Scientist: The target is an MPN domain-containing protein from the TACK group: MTLPRHIPVRIREDLVKLMLQIAKNAHPRECILLLRGEKKRDGIYVEEVLIPPMPIVDEYSAIFNPYLLPMDFSIIGLFHSHPSGDLHPSIEDLNHFYGMIMMIAAYPYESEADIAVFNSKGEKLQLYVL

The starting binder is a nanobody, numbered sequentially rather than by an antibody scheme: QVQLQESGGGLVQPGGSLRLSCAASGSISSILAMGWYRQDPGKGRELVALIFSDGDTYYAGSVKGRFTISRDNAKNTVYLEMSSLKPEDTAVYYCNAYRLTDSGTVRRFWGQGTQVTVSS

The predicted pose of the binder on its target:
């Protein structure tokens, strides 16, 4: 299901800073995090991140275990980092879309300008840092 | 489990200084970050500062240049040095920690808080 472009995505400032730091610590390697949260009347809330339990040889191999991911309904999407500095999803990223949203952080991982959120068509959603 | 013990709050005049301490115990080897939040009565908690396991720091704009967060790894203690204090810095200050759990979830843990009052 593709979310409309105007739906707000809400995330606490401390969680944004933590996610950016995790991406910065992985640099120049890409990292993937699972996003836990829920959809409420006033938008989608990102509440926690999960660091995948298996090492990621490539950023998508752990994501293709459907028996683990579908059974956790609180997983609302994925986050991954772009060492290139490109804040847009690639075609490969969209082919591995999971849940309701995709969040991307791009080098240099320094501020809210370095993170964005997208729907399943790669359209940018509104991100509100709380 | 992580237990956080804050100390160092109190009453201080405008322009004064305080040092807050937060000692961590329990499962501390998997802490990714520690920080300080503050809360005015009737409001939610506001992020003040974070320090990450690699030593990187973050400060809210309202405190940048006046507050310094630091860590003593031997004591598993994080400090917040507060200087040039203003009446608007009056709040309950909470220590927090972000810990990587066995399930992979990064969980946030809180201390009980310490009162800082800046008043003439």
């Amino acid at each position: 299901m593709t979310l409309p472009r105007h739906i707000p995505v809400r995330i606490r400032e401390d969680l944004v800073k933590l996610m950016l730091q995790i991406a910065k610590n992985a640099h120049p390697r890409e990292c993937i995090l699972l996003l836990r949260g829920e959809k409420k009347r006033d938008g989608i809330y990102v509440e926690e991140v999960l660091i995948p339990p298996m090492p990621i040889v490539d950023e998508y191999s752990a994501i293709f275990n459907p028996y683990l991911l579908p059974m956790d309904f609180s997983i609302i999407g994925l986050f991954h980092s772009h060492p290139s500095g490109d804040l847009h999803p690639s075609i490969e990223d969209l082919n591995h879309f999971y849940g309701m949203i995709m969040m991307i952080a791009a080098y240099p991982y320094e501020s809210e300008a370095d993170i964005a959120v997208f729907n399943s068509k790669g359209e940018k959603l509104q991100l509100y840092v709380l | 489990q992580v237990q956080l013990q804050e100390s160092g709050g109190g009453l201080v005049q405008p322009g004064g200084s305080l040092r807050l301490s937060c000692a961590a115990s329990g499962s501390i080897s998997s802490i990714l970050a520690m920080g300080w939040y503050r809360q005015d009565p009737g409001k939610g908690r506001e992020l003040v500062a974070l320090i990450f396991s690699d030593g990187d720091t973050y400060y809210a704009g309202s405190v940048k240049g006046r507050f310094t967060i630091s860590r003593d790894n031997a004591k598993n203690t994080v400090y917040l040095e507060m200087s040039s204090l203003k009446p608007e810095d009056t709040a309950v200050y909470y220590c927090n920690a972000y810990r990587l759990t066995d399930s992979g979830t990064v969980r946030r843990f809180w201390g009980q808080g310490t009162q800082v009052t800046v008043s003439s």

Where does it sit?

Colleague: Its framework and CDR2 meet a target helix carrying E13, D14, K17, L18 and Q21. CDR3 touches that helix too, and runs along target residues E48 to I51, pairing backbone to backbone. All structures and binding effects here are computed, not measured.

Scientist: In CDR3, L100 rests against target I51, while T105 hydrogen-bonds to target R36 and touches E48. Is L100F with T105I an upgrade?

Colleague: No, it's a large predicted downgrade, with no reliable binding arrangement. Extra bulk may crowd the paired backbones, but neither mutation can be singled out.

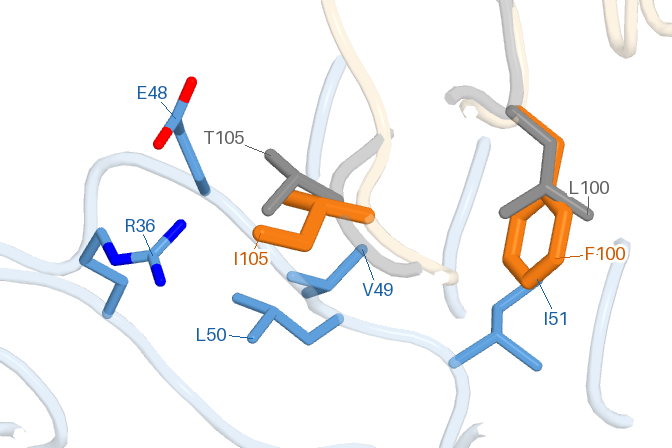
L100F and T105I overlaid on the earlier pose near target R36, E48 and I51, with old side chains gray, new ones orange and target residues blue. Here and below, any dashes link polar atoms that lie close in one sampled model; the text counts only contacts that most of the models share.

Scientist: Binder R108 forms a salt bridge with target D14 and lies against the like-charged R12. Is a mutant combining R108I and T105K predicted to bind more strongly?

Colleague: No, it appears to bind far more weakly, and its placement is uncertain. Isoleucine cannot keep the salt bridge, and lysine may repel target R36; either could matter.

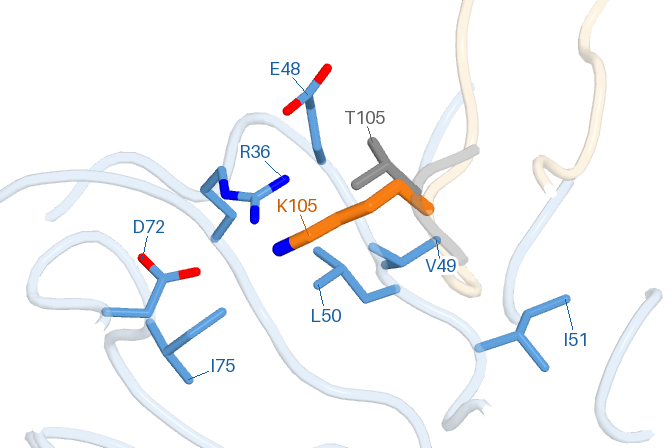
T105K overlaid on the earlier pose near target R36 and E48.

Scientist: In CDR2, F52 covers target K17, L18 and Q21, and D56 hydrogen-bonds to Q21. Is F52I with D56E positive, negative or null for affinity?

Colleague: Strongly negative, by prediction, and no convincing complex emerges. Losing the flat ring or lengthening the acid could spoil the fit against the helix.

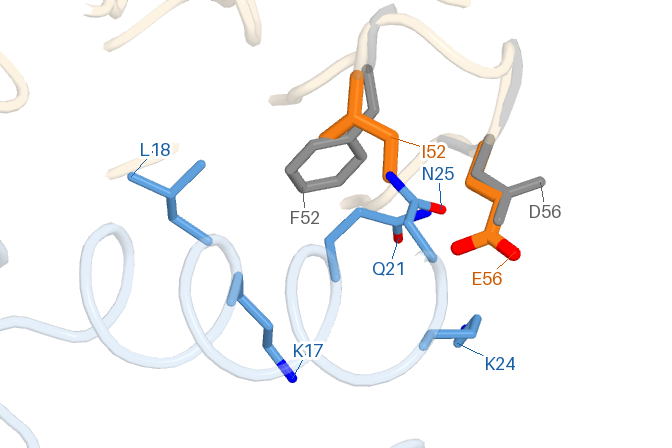
F52I and D56E overlaid on the earlier pose near target K17, L18 and Q21.

Scientist: D56S and T105N alter the hydrogen-bond partners of target Q21 and R36. Do they bring about stronger binding?

Colleague: No, predicted binding weakens sharply, leaving no trustworthy structure. Both replacements are polar, which suggests polarity alone is insufficient in at least one position.

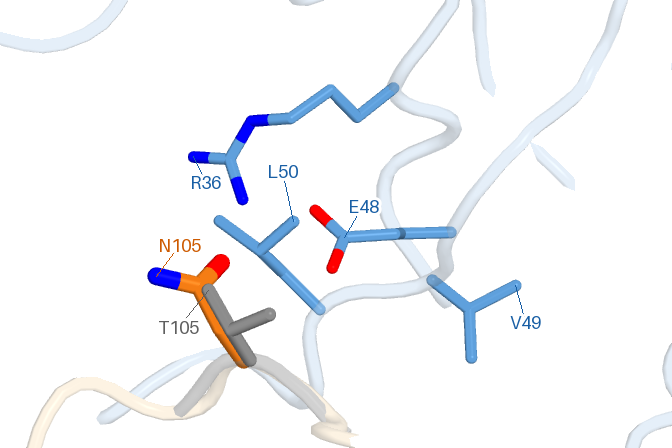
T105N overlaid on the earlier pose near target R36 and E48.

Scientist: Y98, in CDR3, touches target D14 and L18 and hydrogen-bonds to D14. Is Y98F an upgrade?

Colleague: Yes, a large predicted upgrade, making it the best design so far. Phenylalanine loses the hydrogen bond but keeps both neighbors and adds target L15. Binder R108 also trades its packing against target R12 for a hydrogen bond to the E47 backbone. The leucines probably favor a nonpolar ring, while D14 has other polar partners.

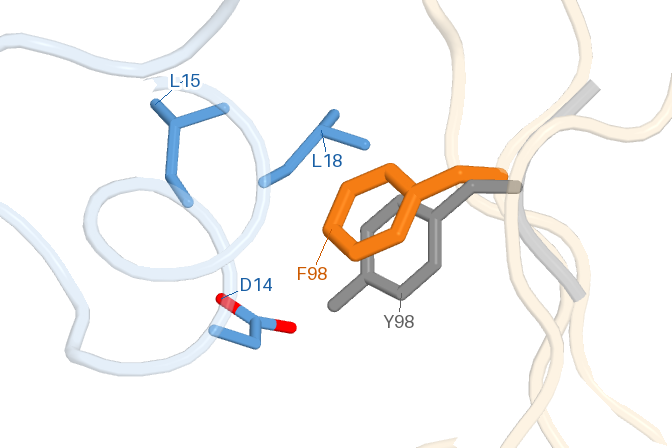
Y98F beside target D14, L15 and L18.

Scientist: In that design, CDR3's R107 only grazes target E48. Is adding R107K predicted to strengthen binding?

Colleague: No, it appears comparable, so arginine stays. Lysine settles against E48 and forms a salt bridge, but one positive side chain seems about as useful as the other.

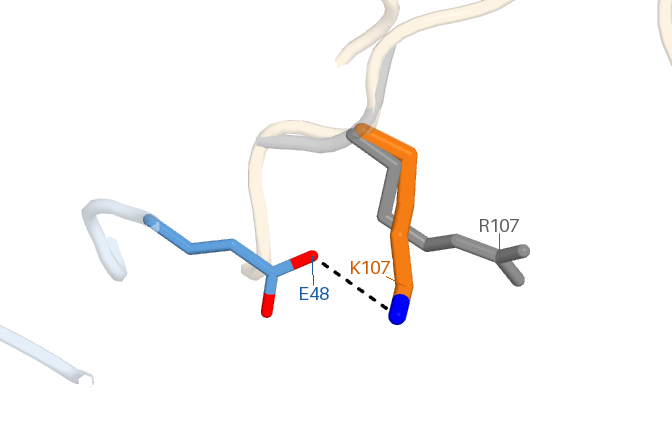
R107K beside target E48.

Scientist: L32, in CDR1, touches target L18. How would you rate L32N for affinity?

Colleague: Most likely very negative, as the prediction yields no dependable complex. A polar amide is probably a poor substitute for leucine against leucine.

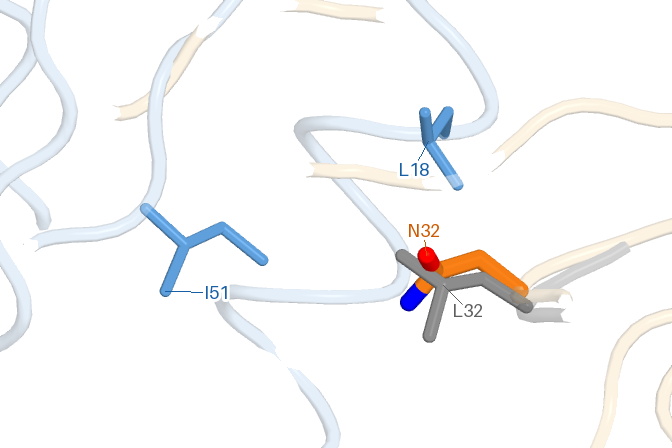
L32N overlaid on the earlier pose near target L18 and I51.

Scientist: In CDR2, D54 hydrogen-bonds to target Q21, while Y58 hydrogen-bonds to target E13 and lies against E13 and K17. Does D54Y with Y58N give stronger binding?

Colleague: No, binding is expected to weaken greatly, and the pose is unresolved. Tyrosine may be too large at 54, or asparagine too short at 58.

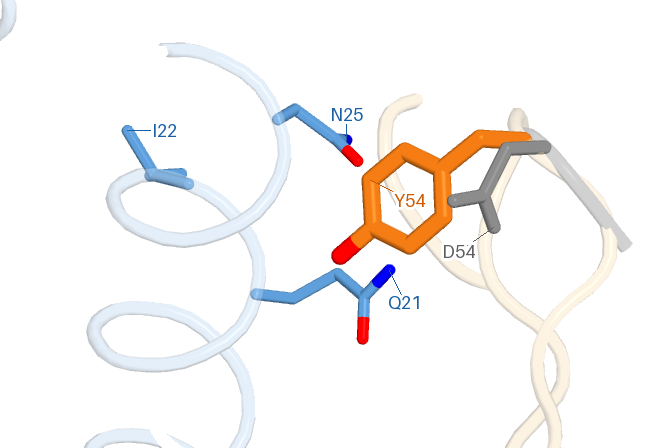
D54Y overlaid on the earlier pose near target Q21, I22 and N25.

Scientist: Binder T105 now touches target E48 and L50 besides hydrogen-bonding to R36. Is T105V an upgrade?

Colleague: No, it's a predicted sideways move, so threonine stays. The similarly shaped valine contacts all three, and that packing may offset the lost hydrogen bond.

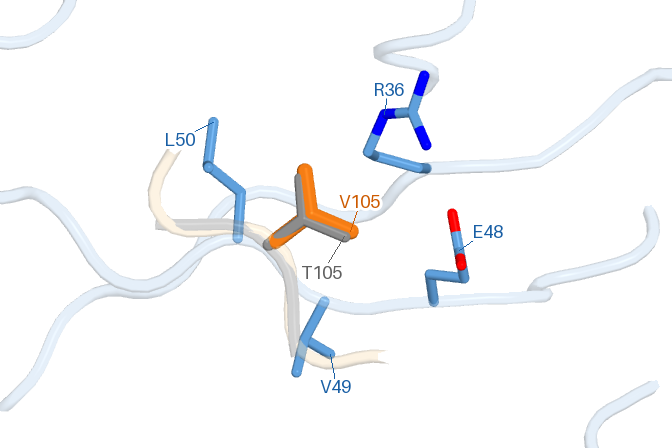
T105V beside target R36, E48 and L50.

Scientist: F52H changes the ring covering target K17, L18 and Q21. Is this mutant predicted to bind more strongly?

Colleague: No, it appears far weaker and cannot be placed reliably. Histidine is smaller and more polar, so it probably covers L18 and the hydrocarbon stem of K17 less well.

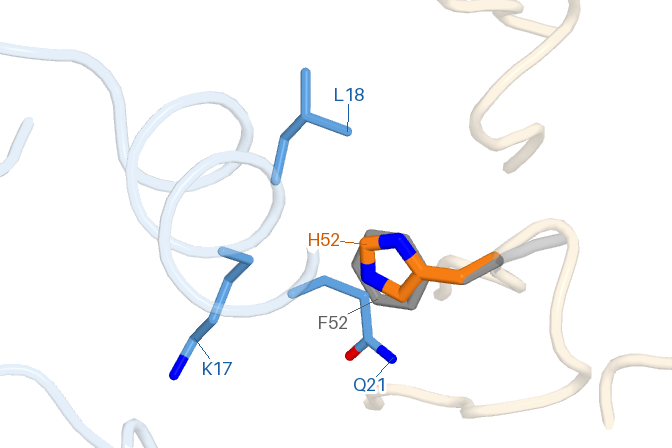
F52H overlaid on the earlier pose near target K17, L18 and Q21.

Scientist: Binder F98 sits against target D14, L15 and L18. Is F98R positive, negative or null?

Colleague: Strongly negative for predicted affinity, with no settled pose. Arginine could in principle pair with D14, but burying a charge beside two leucines probably costs more.

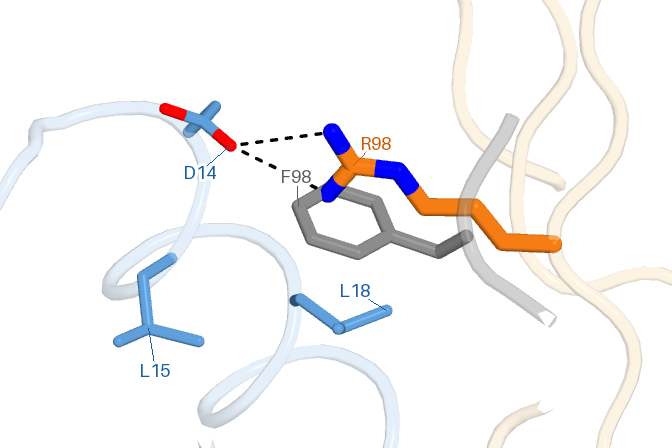
F98R with target D14, L15 and L18.

Scientist: R99, in CDR3, has no consistent target contact, and T105 still meets target R36, E48 and L50. Does R99K with T105V bring about stronger binding?

Colleague: Yes, stronger binding is predicted, and both mutations carry forward. V105 packs against those three residues, while K99 finds no lasting partner. Since T105V alone was neutral, R99K seems to contribute, by itself or in combination, though the contacts don't show how.

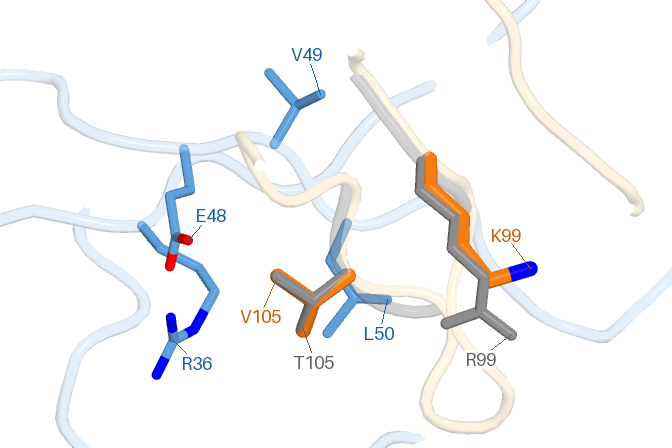
R99K and T105V with target R36, E48 and L50.

Scientist: Binder R107 now forms a salt bridge with target E48, close to the positive R36. Is R107K an upgrade in this setting?

Colleague: No, the prediction is a sideways move, and arginine remains. Lysine keeps both the bridge and the nearby like charge, presumably leaving the balance unchanged.

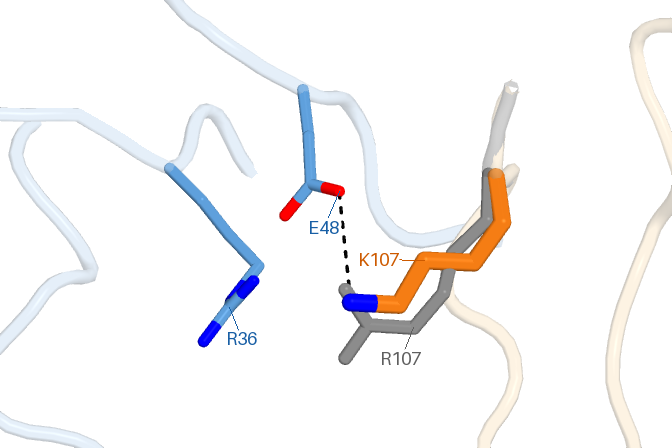
R107K beside target R36 and E48.

Scientist: R107L removes that charge next to target R36 and E48. Is this mutant predicted to bind more strongly?

Colleague: No, it appears to bind far more weakly. Leucine hardly reaches E48; binder V105 also loses contact with target R36 and E48, and binder V106 with target L18. The positive charge probably helps hold this stretch of CDR3 down, outweighing any repulsion.

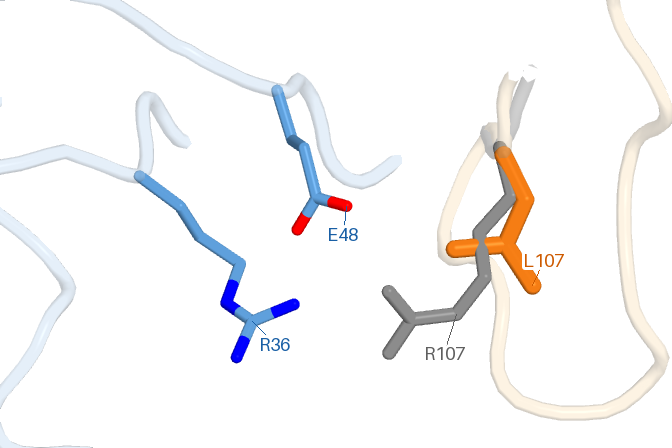
R107L beside target R36 and E48.

Scientist: M34, in CDR1, makes no persistent target contact. How would you rate M34V?

Colleague: Positive for predicted affinity, and it becomes the best design so far. Valine has no regular target partner either, and binder V106 loses its contact with target L18, so the contacts don't explain the gain.

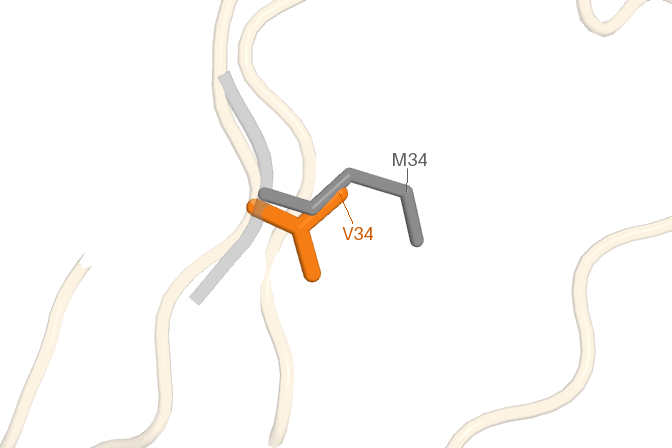
M34V, with no target residue close enough to draw.

Scientist: Binder F52 still covers target K17, L18 and Q21, and D54 hydrogen-bonds to Q21. Does F52Y with D54W strengthen binding?

Colleague: No, modelled binding weakens greatly, without a credible pose. The added hydroxyl may fit poorly, or the bulky tryptophan may disrupt bonding to Q21; this pair doesn't separate them.

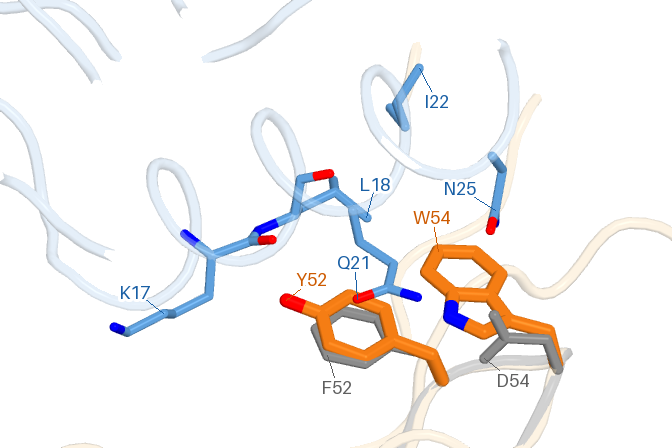
F52Y and D54W overlaid on the earlier pose near target K17, L18, Q21 and N25.

Scientist: V106, in CDR3, touches target V49, and their backbones share a hydrogen bond. Is V106M an upgrade?

Colleague: No, it's a large predicted downgrade, and the binder's position becomes uncertain. Compact, branched valine favors an extended backbone, whereas the longer methionine may push the paired strands apart.

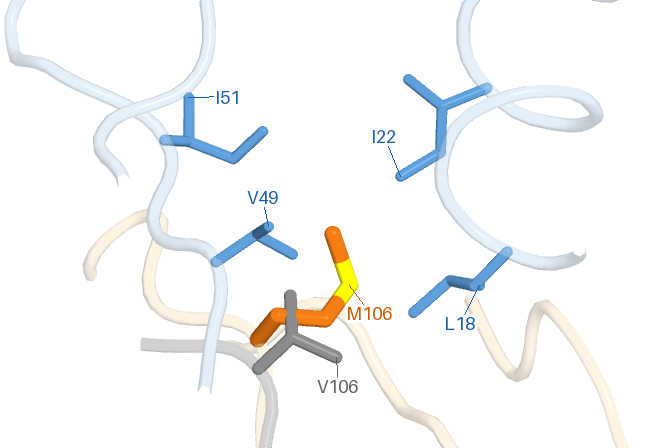
V106M with target L18, I22, V49 and I51.

Scientist: Which design comes out best overall?

Colleague: The one carrying M34V, Y98F, R99K and T105V. It has a confidently modelled interface and is predicted to bind far better than the start: QVQLQESGGGLVQPGGSLRLSCAASGSISSILAVGWYRQDPGKGRELVALIFSDGDTYYAGSVKGRFTISRDNAKNTVYLEMSSLKPEDTAVYYCNAFKLTDSGVVRRFWGQGTQVTVSS

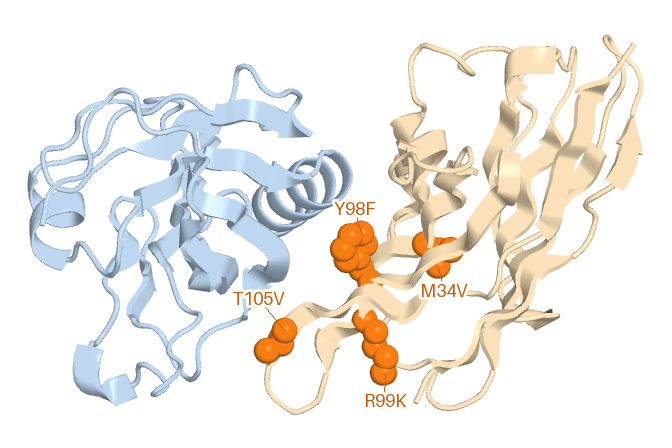
The final complex, with the target pale blue, the binder pale orange and the side chains changed from the start as orange spheres.

Scientist: What does this target want from a binder?

Colleague: The predictions favor nonpolar cover around target L15 and L18: phenylalanine at binder positions 98 and 52, and leucine at 32. Around that patch, the best design keeps hydrogen bonds from binder D54 and D56 to target Q21, from Y58 to target E13, and from Y37 to target D14, which also forms a salt bridge with binder R108. None of these polar residues was changed alone, so their individual importance is uncertain.

Along the target strand, the predictions favor backbone pairing through binder G104 and V106, a compact valine or threonine at 105, and arginine or lysine at 107 facing target E48. They also favor binder V34, and K99 alongside V105, for reasons the contacts leave open. They argue against adding polarity or charge beside the helix's leucines, removing the charge at 107, or lengthening the side chain at 106. More tentatively, since the evidence comes from double mutants, they also disfavor large aromatic residues at 54.